# Substitutions in a minibinder against a DUF2442 domain-containing protein

The target, a DUF2442 domain-containing protein from the PVC group: MNYDVVTVEHVDGLRLKLSFADGASGEVDFKPFIDKGGVFSVLLDVEQFKLYSIDPDWNTITWNDGELDIAPETLYFEATGAWPNKEQILNVAETPPEYGSSSSK

The starting binder, a helical design of 72 residues: QTILERLREAMSEAYRSGNLDPEAIYRRHRAIFREYGLTLSRSAFDEVADELVKIHSYQALRRLLARVRAAQ

Folding the sequences together gives this model.
Amino acid sequence: MNYDVVTVEHVDGLRLKLSFADGASGEVDFKPFIDKGGVFSVLLDVEQFKLYSIDPDWNTITWNDGELDIAPETLYFEATGAWPNKEQILNVAETPPEYGSSSSK
Amino acid sequence: QTILERLREAMSEAYRSGNLDPEAIYRRHRAIFREYGLTLSRSAFDEVADELVKIHSYQALRRLLARVRAAQ
């Protein structure tokens, strides 16, 4: 997928720099995710946070022996400010009859 | 297409649109499981519902699927 995570680099604290299959990149602060608590609270320890890897099946970041992950679309949105290619679903809200151009066929 | 791919697509849509109503998610997941010959009970879904709507996680979907298969 165009939003597959390709590289991950630790910046500092709970921040990682990510690159994606479509060539986009950005830094993500993971503190808001970790602050939601539950199973993610283990990542408040920066040494545990730094033990990330890329899941080969879903091409996203995993921690804690594969038990924790965040979906790559959400990481893409956090890194870039935009949802990957799937924003087409949201375009219905803008003058659809005229911009949807005939919808169709 | 695998059931995990279908569940992933459903959650990707929910997060993209911001429609994270647990009841709507349950009904869509139940329909997907039914297409694959599986029954998603309400109690099985409720065990992971909070996790599904707090953080967009594909590992939570793997755990749900494993639980549903064990209950068949």
């Amino acid at each position: 997928m165009n939003y597959d995570v390709v590289t991950v680099e630790h910046v500092d604290g709970l921040r990682l720099k990510l690159s994606f299959a479509d060539g986009a990149s950005g830094e993500v602060d993971f503190k808001p995710f970790i602050d939601k608590g539950g199973v993610f609270s283990v990542l408040l320890d920066v040494e545990q946070f730094k033990l990330y890897s890329i899941d080969p099946d879903w091409n996203t970041i995993t921690w804690n022996d594969g038990e924790l992950d965040i979906a790559p679309e959400t990481l893409y949105f956090e890194a870039t400010g935009a949802w990957p290619n799937k924003e087409q679903i949201l375009n219905v809200a803008e003058t659809p009859p005229e911009y949807g151009s005939s919808s169709s066929k | 297409q695998t059931i995990l791919e279908r569940l992933r697509e459903a959650m990707s849509e929910a997060y993209r649109s911001g429609n994270l109503d647990p009841e709507a998610i349950y009904r869509r997941h139940r329909a997907i499981f039914r297409e694959y010959g599986l029954t998603l009970s309400r109690s099985a879904f409720d065990e992971v519902a909070d996790e599904l709507v707090k953080i967009h996680s594909y590992q939570a979907l793997r755990r749900l699927l494993a639980r549903v298969r064990a209950a068949q």

All structures here were computed, and every outcome rests on assessing those models rather than on measurement.

The site centred on target residues G66 to T74, flanked by acidic D55 and D57, aromatic W58, and a patch formed by F33, K36 and F40. The binder met it with the end of helix 3, a short loop at H56 and S57, and the start of helix 4. Binder helix 1 reached toward the target's E73, W83 and K86. Each step altered the best design so far, called the parent.

## Step 1: S12R, K54N, Y58M

In the S12R, K54N, Y58M variant, the binder's predicted hold on the target was much weaker. In helix 4, binder Y58 had packed against target W58, A71 and P72 and hydrogen-bonded to E73. Methionine, lacking both ring and hydroxyl, lost P72 and E73. Binder N54 gave up a backbone hydrogen bond to target K36, and new salt bridges from binder R12 and R8 to target E73 evidently did not compensate.

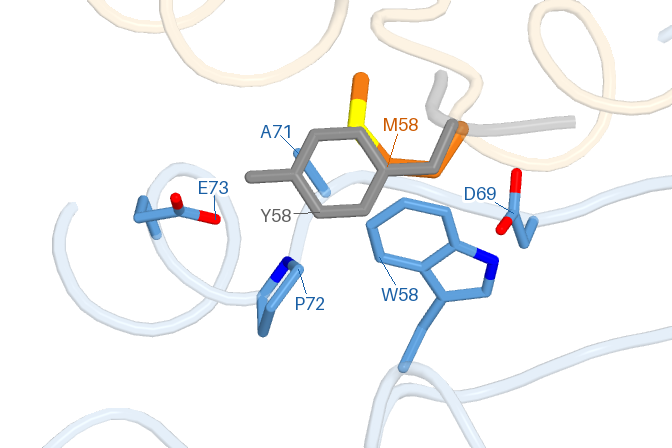
Y58M beside target W58, A71, P72 and E73, with the old side chain gray, the new one orange and target residues blue. The close-ups each come from a single predicted structure, whose polar contacts are dashed; the text follows the consensus of the predictions, so the two can differ.

## Step 2: E13Q, Y15T, R62L

The E13Q, Y15T, R62L variant was predicted to bind far less strongly than the parent. It could not be placed reliably on the target, so its contacts were unknown. Binder E13 and Y15 had made little or no contact, whereas R62 had formed salt bridges with target D55 and D57. Leucine cannot pair with carboxylates, making R62L the likeliest cause.

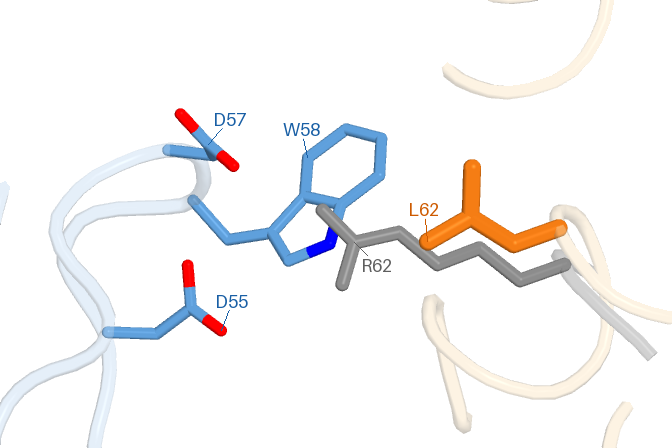
R62L with target D55, D57 and W58.

## Step 3: E13K, S57L, Q59S

The modelled complex with the E13K, S57L, Q59S variant was much looser than the parent's. Binder L57 exchanged serine's hydrogen bond to target D69 for packing on F40 and D69, placing a nonpolar group against a charge. The shorter binder S59 bonded to target E67 and D69 but no longer reached D55 or G66. Binder K13 stayed clear of the target.

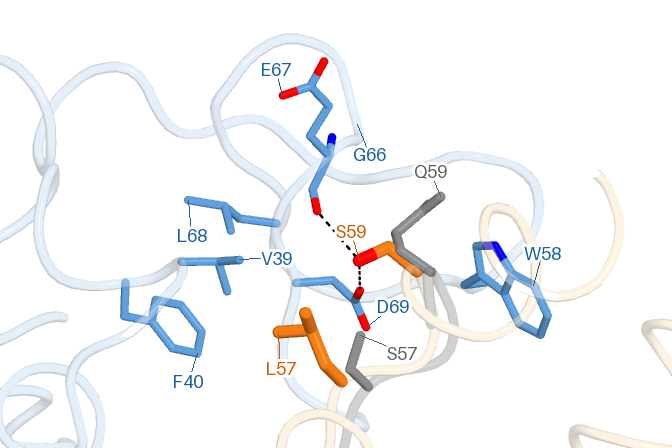
Q59S and S57L with target F40, G66, E67 and D69.

## Step 4: S12K, Y58F

Carrying S12K and Y58F, the binder was expected to bind much less readily. Binder K12 replaced serine's hydrogen bond to target E73 with a salt bridge and also bonded to Y3. Binder F58 kept its ring against target A71 and P72 but lost W58 and the hydrogen bond to E73. A nearby charge apparently could not stand in for the tyrosine hydroxyl, though lysine may have had its own cost.

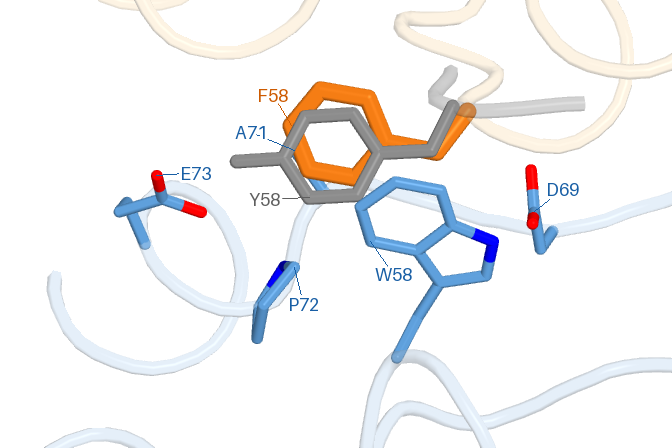
Y58F with target W58, A71, P72 and E73.

## Step 5: R8K, H56E

As a result of R8K and H56E, predicted affinity fell sharply. Binder K8 packed on target W58, where arginine had only grazed Y3 and E73. In the loop, binder E56 kept the hydrogen bonds to target A71 and T74 but lost histidine's packing on A71. Bringing a carboxylate toward an already acidic surface may have been the larger penalty.

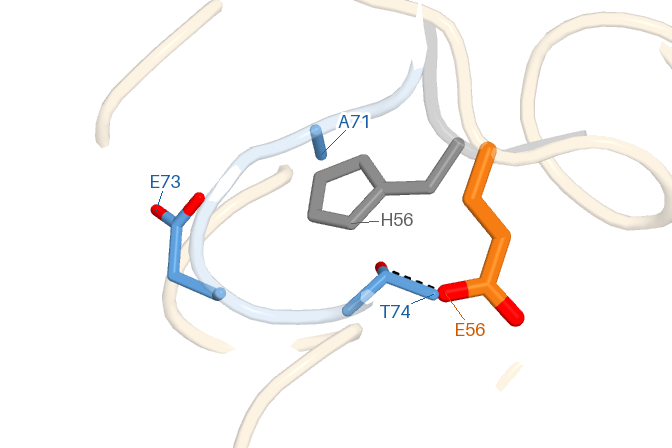
H56E with target A71, E73 and T74.

## Step 6: R16A, H56R, Q59A

In the R16A, H56R, Q59A variant, the computed hold on the target was about the same, and the parent was retained. Binder A16 lost target K86, and binder R56 packed on target T74 instead of hydrogen-bonding to it. Binder A59 shed glutamine's bonds to target D55 and G66. The backbone bonds from binder positions 56 and 59 survived, which may explain the tolerance, although gains and losses could also have cancelled.

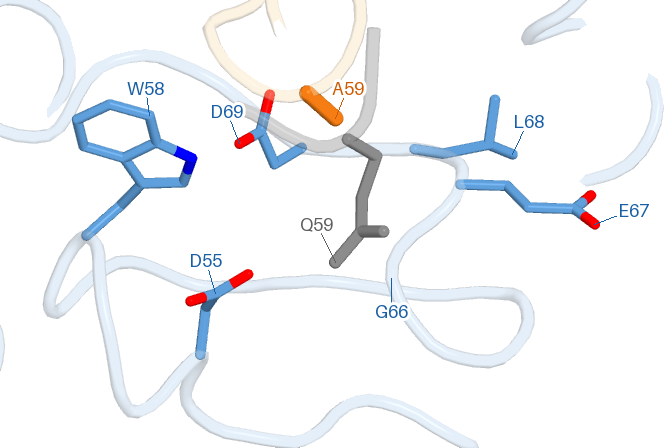
Q59A with target D55, G66, E67 and D69.

## Step 7: R8Q, K54T, Y58F

The R8Q, K54T, Y58F variant bound less strongly than the parent in the prediction. Binder Q8 packed on target W58, while T54 rested against target K36 without the former backbone bond. Binder F58 preserved tyrosine's packing but could not hydrogen-bond to target E73, again suggesting a role for the hydroxyl.

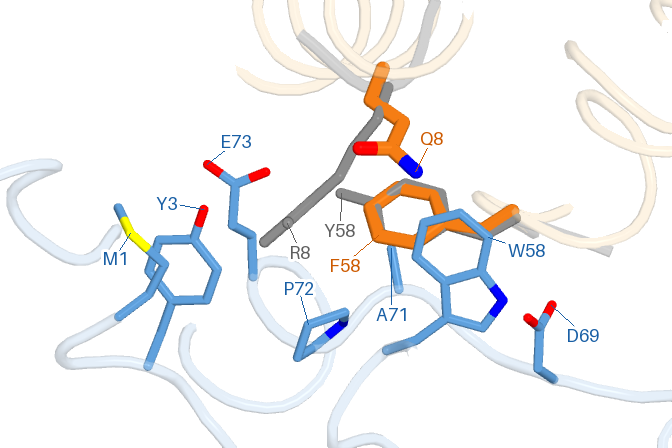
Y58F and R8Q with target Y3, W58, A71, P72 and E73.

## Step 8: I55A, H56Q, Q59G

The complex with the I55A, H56Q, Q59G variant was predicted to be far less tight. At the end of helix 3, binder I55 had covered target F33, K36 and F40; alanine reached only F40. Binder Q56 kept its hydrogen bonds but stopped packing on target A71, and G59 retained only the backbone bond to target D69. Thinner packing and a flexible glycine in helix 4 could both have contributed.

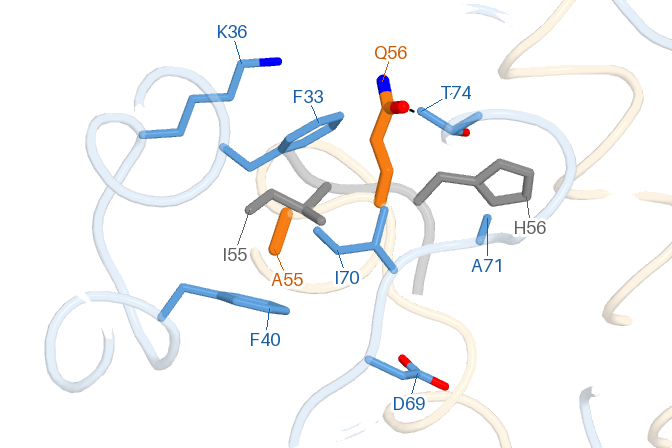
H56Q and I55A with target F33, K36, F40, A71 and T74.

## Step 9: R16W, S17V, R62M

With R16W, S17V and R62M, the binder was expected to bind less readily. Binder W16 added target L90 to the existing packing on W83 and K86, while V17 made no lasting contact. Binder M62 still lay against target W58, but the salt bridges to D55 and D57 vanished and the binder shifted. This suggested that arginine's charge mattered beyond its long nonpolar stem.

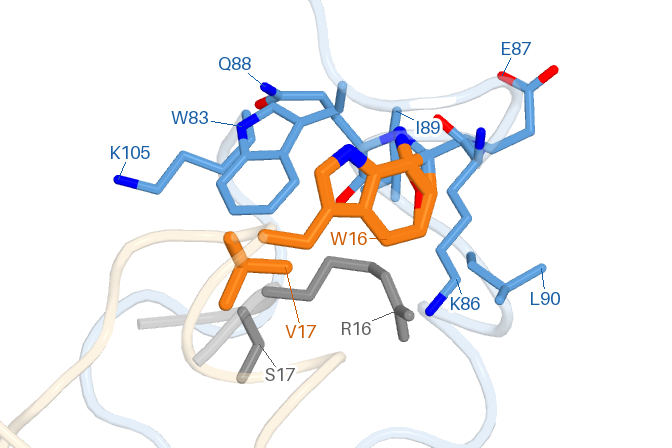
R16W and S17V with target W83, K86 and L90.

## Step 10: R8V, Y58F

Following R8V and Y58F, computed affinity dropped steeply. Binder V8 packed on target W58, and F58 again kept the ring contacts without the hydrogen bond to target E73. Binder I55 also slipped off target F33 and K36. Every Y58F variant so far had fallen below the parent, implicating the hydroxyl, though none tested it alone.

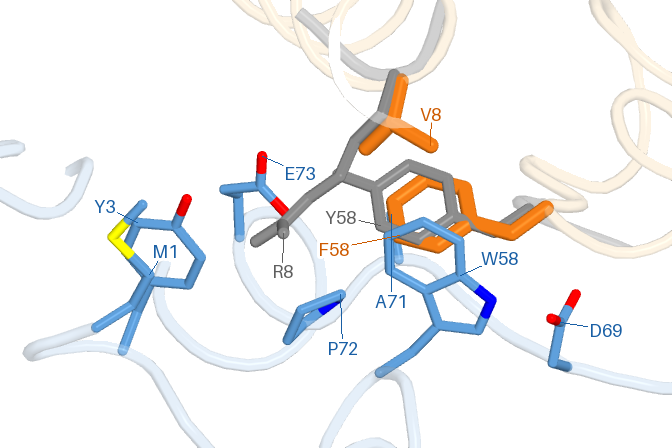
Y58F and R8V with target Y3, W58, A71, P72 and E73.

## Step 11: R8K, K54E

In the R8K, K54E variant, the predicted hold on the target was stronger, and this design became the parent. Binder K8 hydrogen-bonded to target Y3, and binder Y15 gained packing on target A71. Binder E54 only brushed target K36, but replacing a like charge with an opposite one plausibly helped. R8K had also been present in step 5, so it did not guarantee a gain.

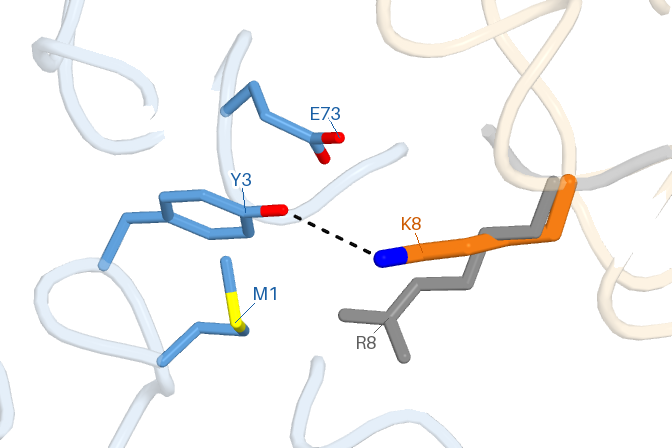
R8K with target M1, Y3 and E73.

## Step 12: R16A, E54K, Q59E

The R16A, E54K, Q59E variant was computed to bind far less strongly than the new parent. Binder A16 traded target E73 and K86 for W83, and K54 restored a positive charge beside target K36. Binder E59 lost the hydrogen bond to target D55, the pose moved, and binder R62 parted from target D57. A carboxylate among target D55, E67 and D69 was probably repelled.

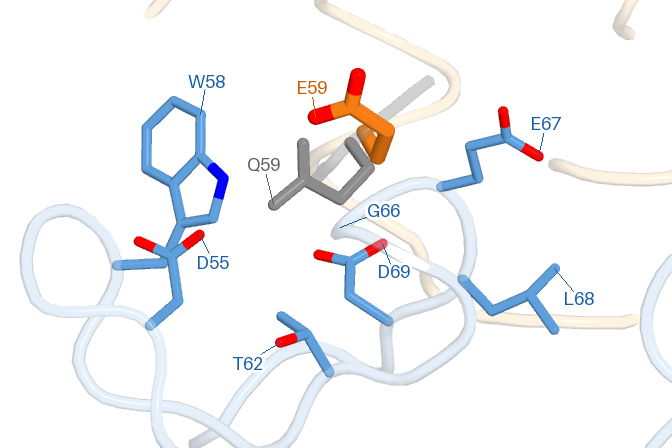
Q59E with target D55, E67 and D69.

## Step 13: R16I, R28H, R67I

The modelled complex with the R16I, R28H, R67I variant was tighter, and all three substitutions were carried forward. Binder R16 had packed on target E73 and K86; isoleucine added W83 and P84. A branched hydrocarbon suits those rings and places no positive charge near K86. Binder positions 28 and 67 had no persistent target contact before or after, so R16I was the likeliest contributor, though it was not isolated.

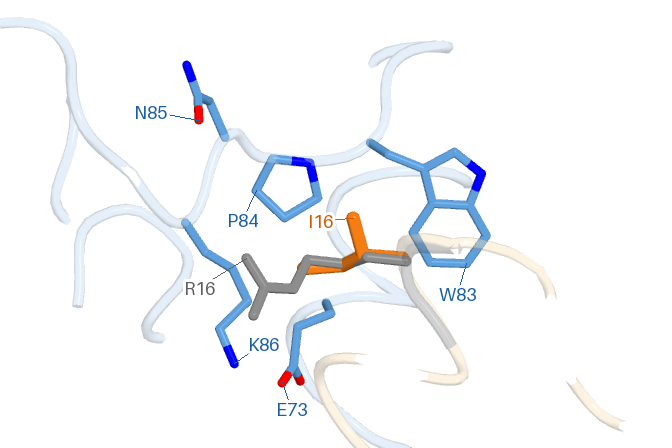
R16I with target E73, W83, P84 and K86.

## Step 14: L4M, Y15W, Y58G

Bearing L4M, Y15W and Y58G, the binder was predicted to bind much less readily. Binder M4 packed more closely on target W58, and W15 exchanged target W83 for E73. Binder G58 kept only the backbone bond to target D69. Emptying the space between target W58, A71, P72 and E73 probably outweighed anything gained along helix 1.

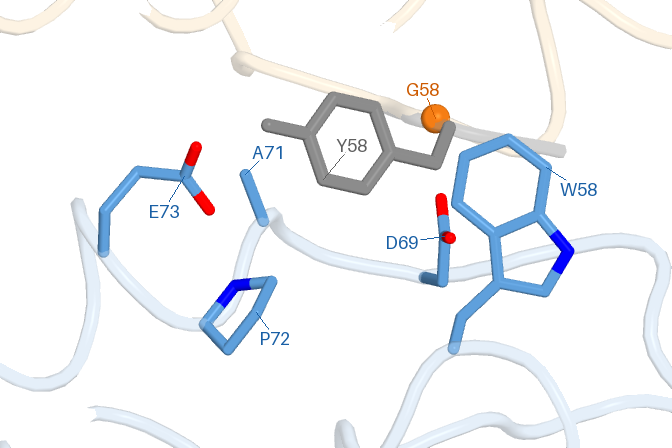
Y58G with target W58, A71, P72 and E73.

## Step 15: E13K, Y58H, R63E

As a result of E13K, Y58H and R63E, expected affinity decreased. Binder H58 still hydrogen-bonded to target E73, but its smaller ring packed only on A71, suggesting that the bond alone was insufficient. Binder E63 lost arginine's hydrogen bond to the backbone of target E67, and K13 remained peripheral. A salt bridge present in this parent, from binder E54 to target K36, also disappeared.

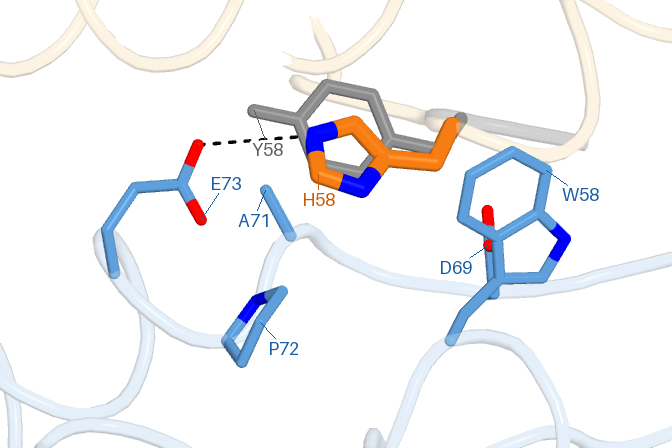
Y58H with target W58, A71, P72 and E73.

## Step 16: I55V, H56F, Y58L

In the I55V, H56F, Y58L variant, the modelled hold on the target was weaker. The binder shifted, and its V55 touched target F33, K36 and I70 as well as F40. However, binder F56 could not hydrogen-bond to target T74, and L58 lost target P72 and E73. Wider nonpolar contact at position 55 apparently did not repay these losses.

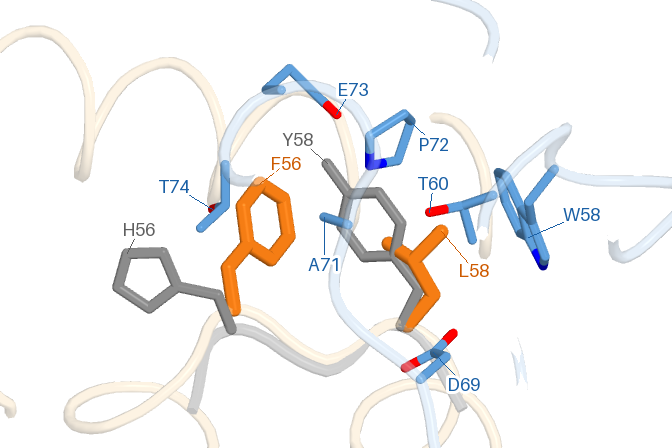
Y58L and H56F with target W58, A71, P72, E73 and T74.

## Step 17: E9R, H56L, Q59F

The E9R, H56L, Q59F variant was predicted to bind far less strongly than the parent, and no dependable arrangement of the complex emerged. Binder E9 had been marginal, but H56 had hydrogen-bonded to target T74, and Q59 to target D55 and G66. Neither nonpolar replacement could make those bonds, and phenylalanine may have been too bulky for the acidic site.

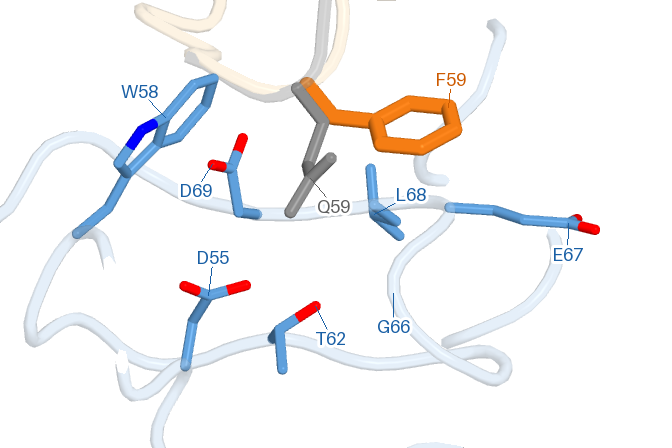
Q59F with target D55, G66, E67 and D69.

## Step 18: I16A, H56Y, Q59A

The computed complex with the I16A, H56Y, Q59A variant was much less tight. Binder A16 only skimmed target W83, Y56 lost target T74, and A59 lost target D55 and G66 as the pose shifted. Alanine had been tolerated at both positions in step 6, so the difference may lie in tyrosine versus arginine at 56, or in this parent having isoleucine's packing to lose.

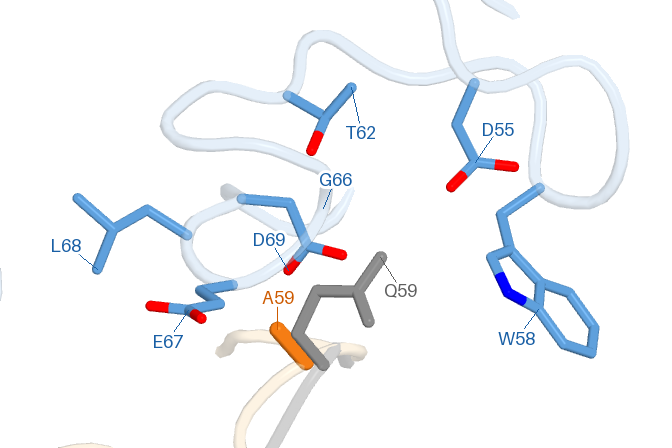
Q59A with target D55, G66, E67 and D69.

## What the target wants from a binder

The best design came from step 13 and carried R8K, R16I, R28H, K54E and R67I. It was predicted to bind more strongly than the start, through a confidently modelled interface.

Its sequence: QTILERLKEAMSEAYISGNLDPEAIYRHHRAIFREYGLTLSRSAFDEVADELVEIHSYQALRRLLAIVRAAQ

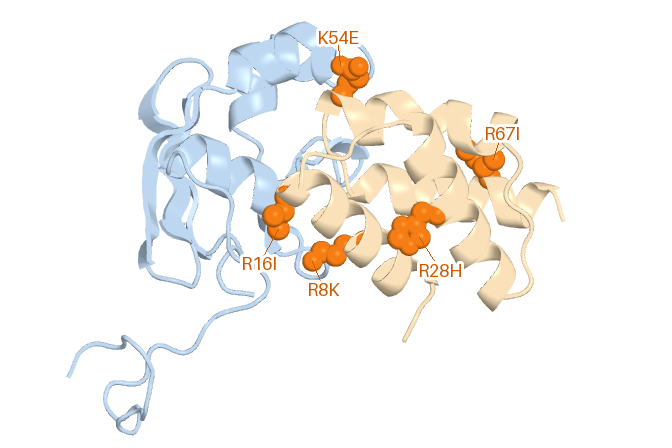
The final complex, with the target pale blue, the binder pale orange and side chains that differ from the start as orange spheres.

The predictions favored a binder whose backbone at positions 56, 58 and 59 hydrogen-bonded to target A71 and D69. They favored tyrosine at binder position 58, combining broad ring packing with a bond to target E73, and arginine at 62, paired with target D55 and D57. Every variant replacing either fared worse, although always alongside other substitutions. Binder H56, S57 and Q59 supplied further hydrogen bonds, with R56 and A59 tolerated in one combination.

Around this core, the models favored binder I55 on target F40, a nonpolar I16 against target W83 and P84, an acidic E54 facing target K36, and K8 near target Y3. They disfavored designs with acidic residues at binder positions 56, 59 or 63, large nonpolar groups at 56, 57 or 59, or glycine at the start of helix 4.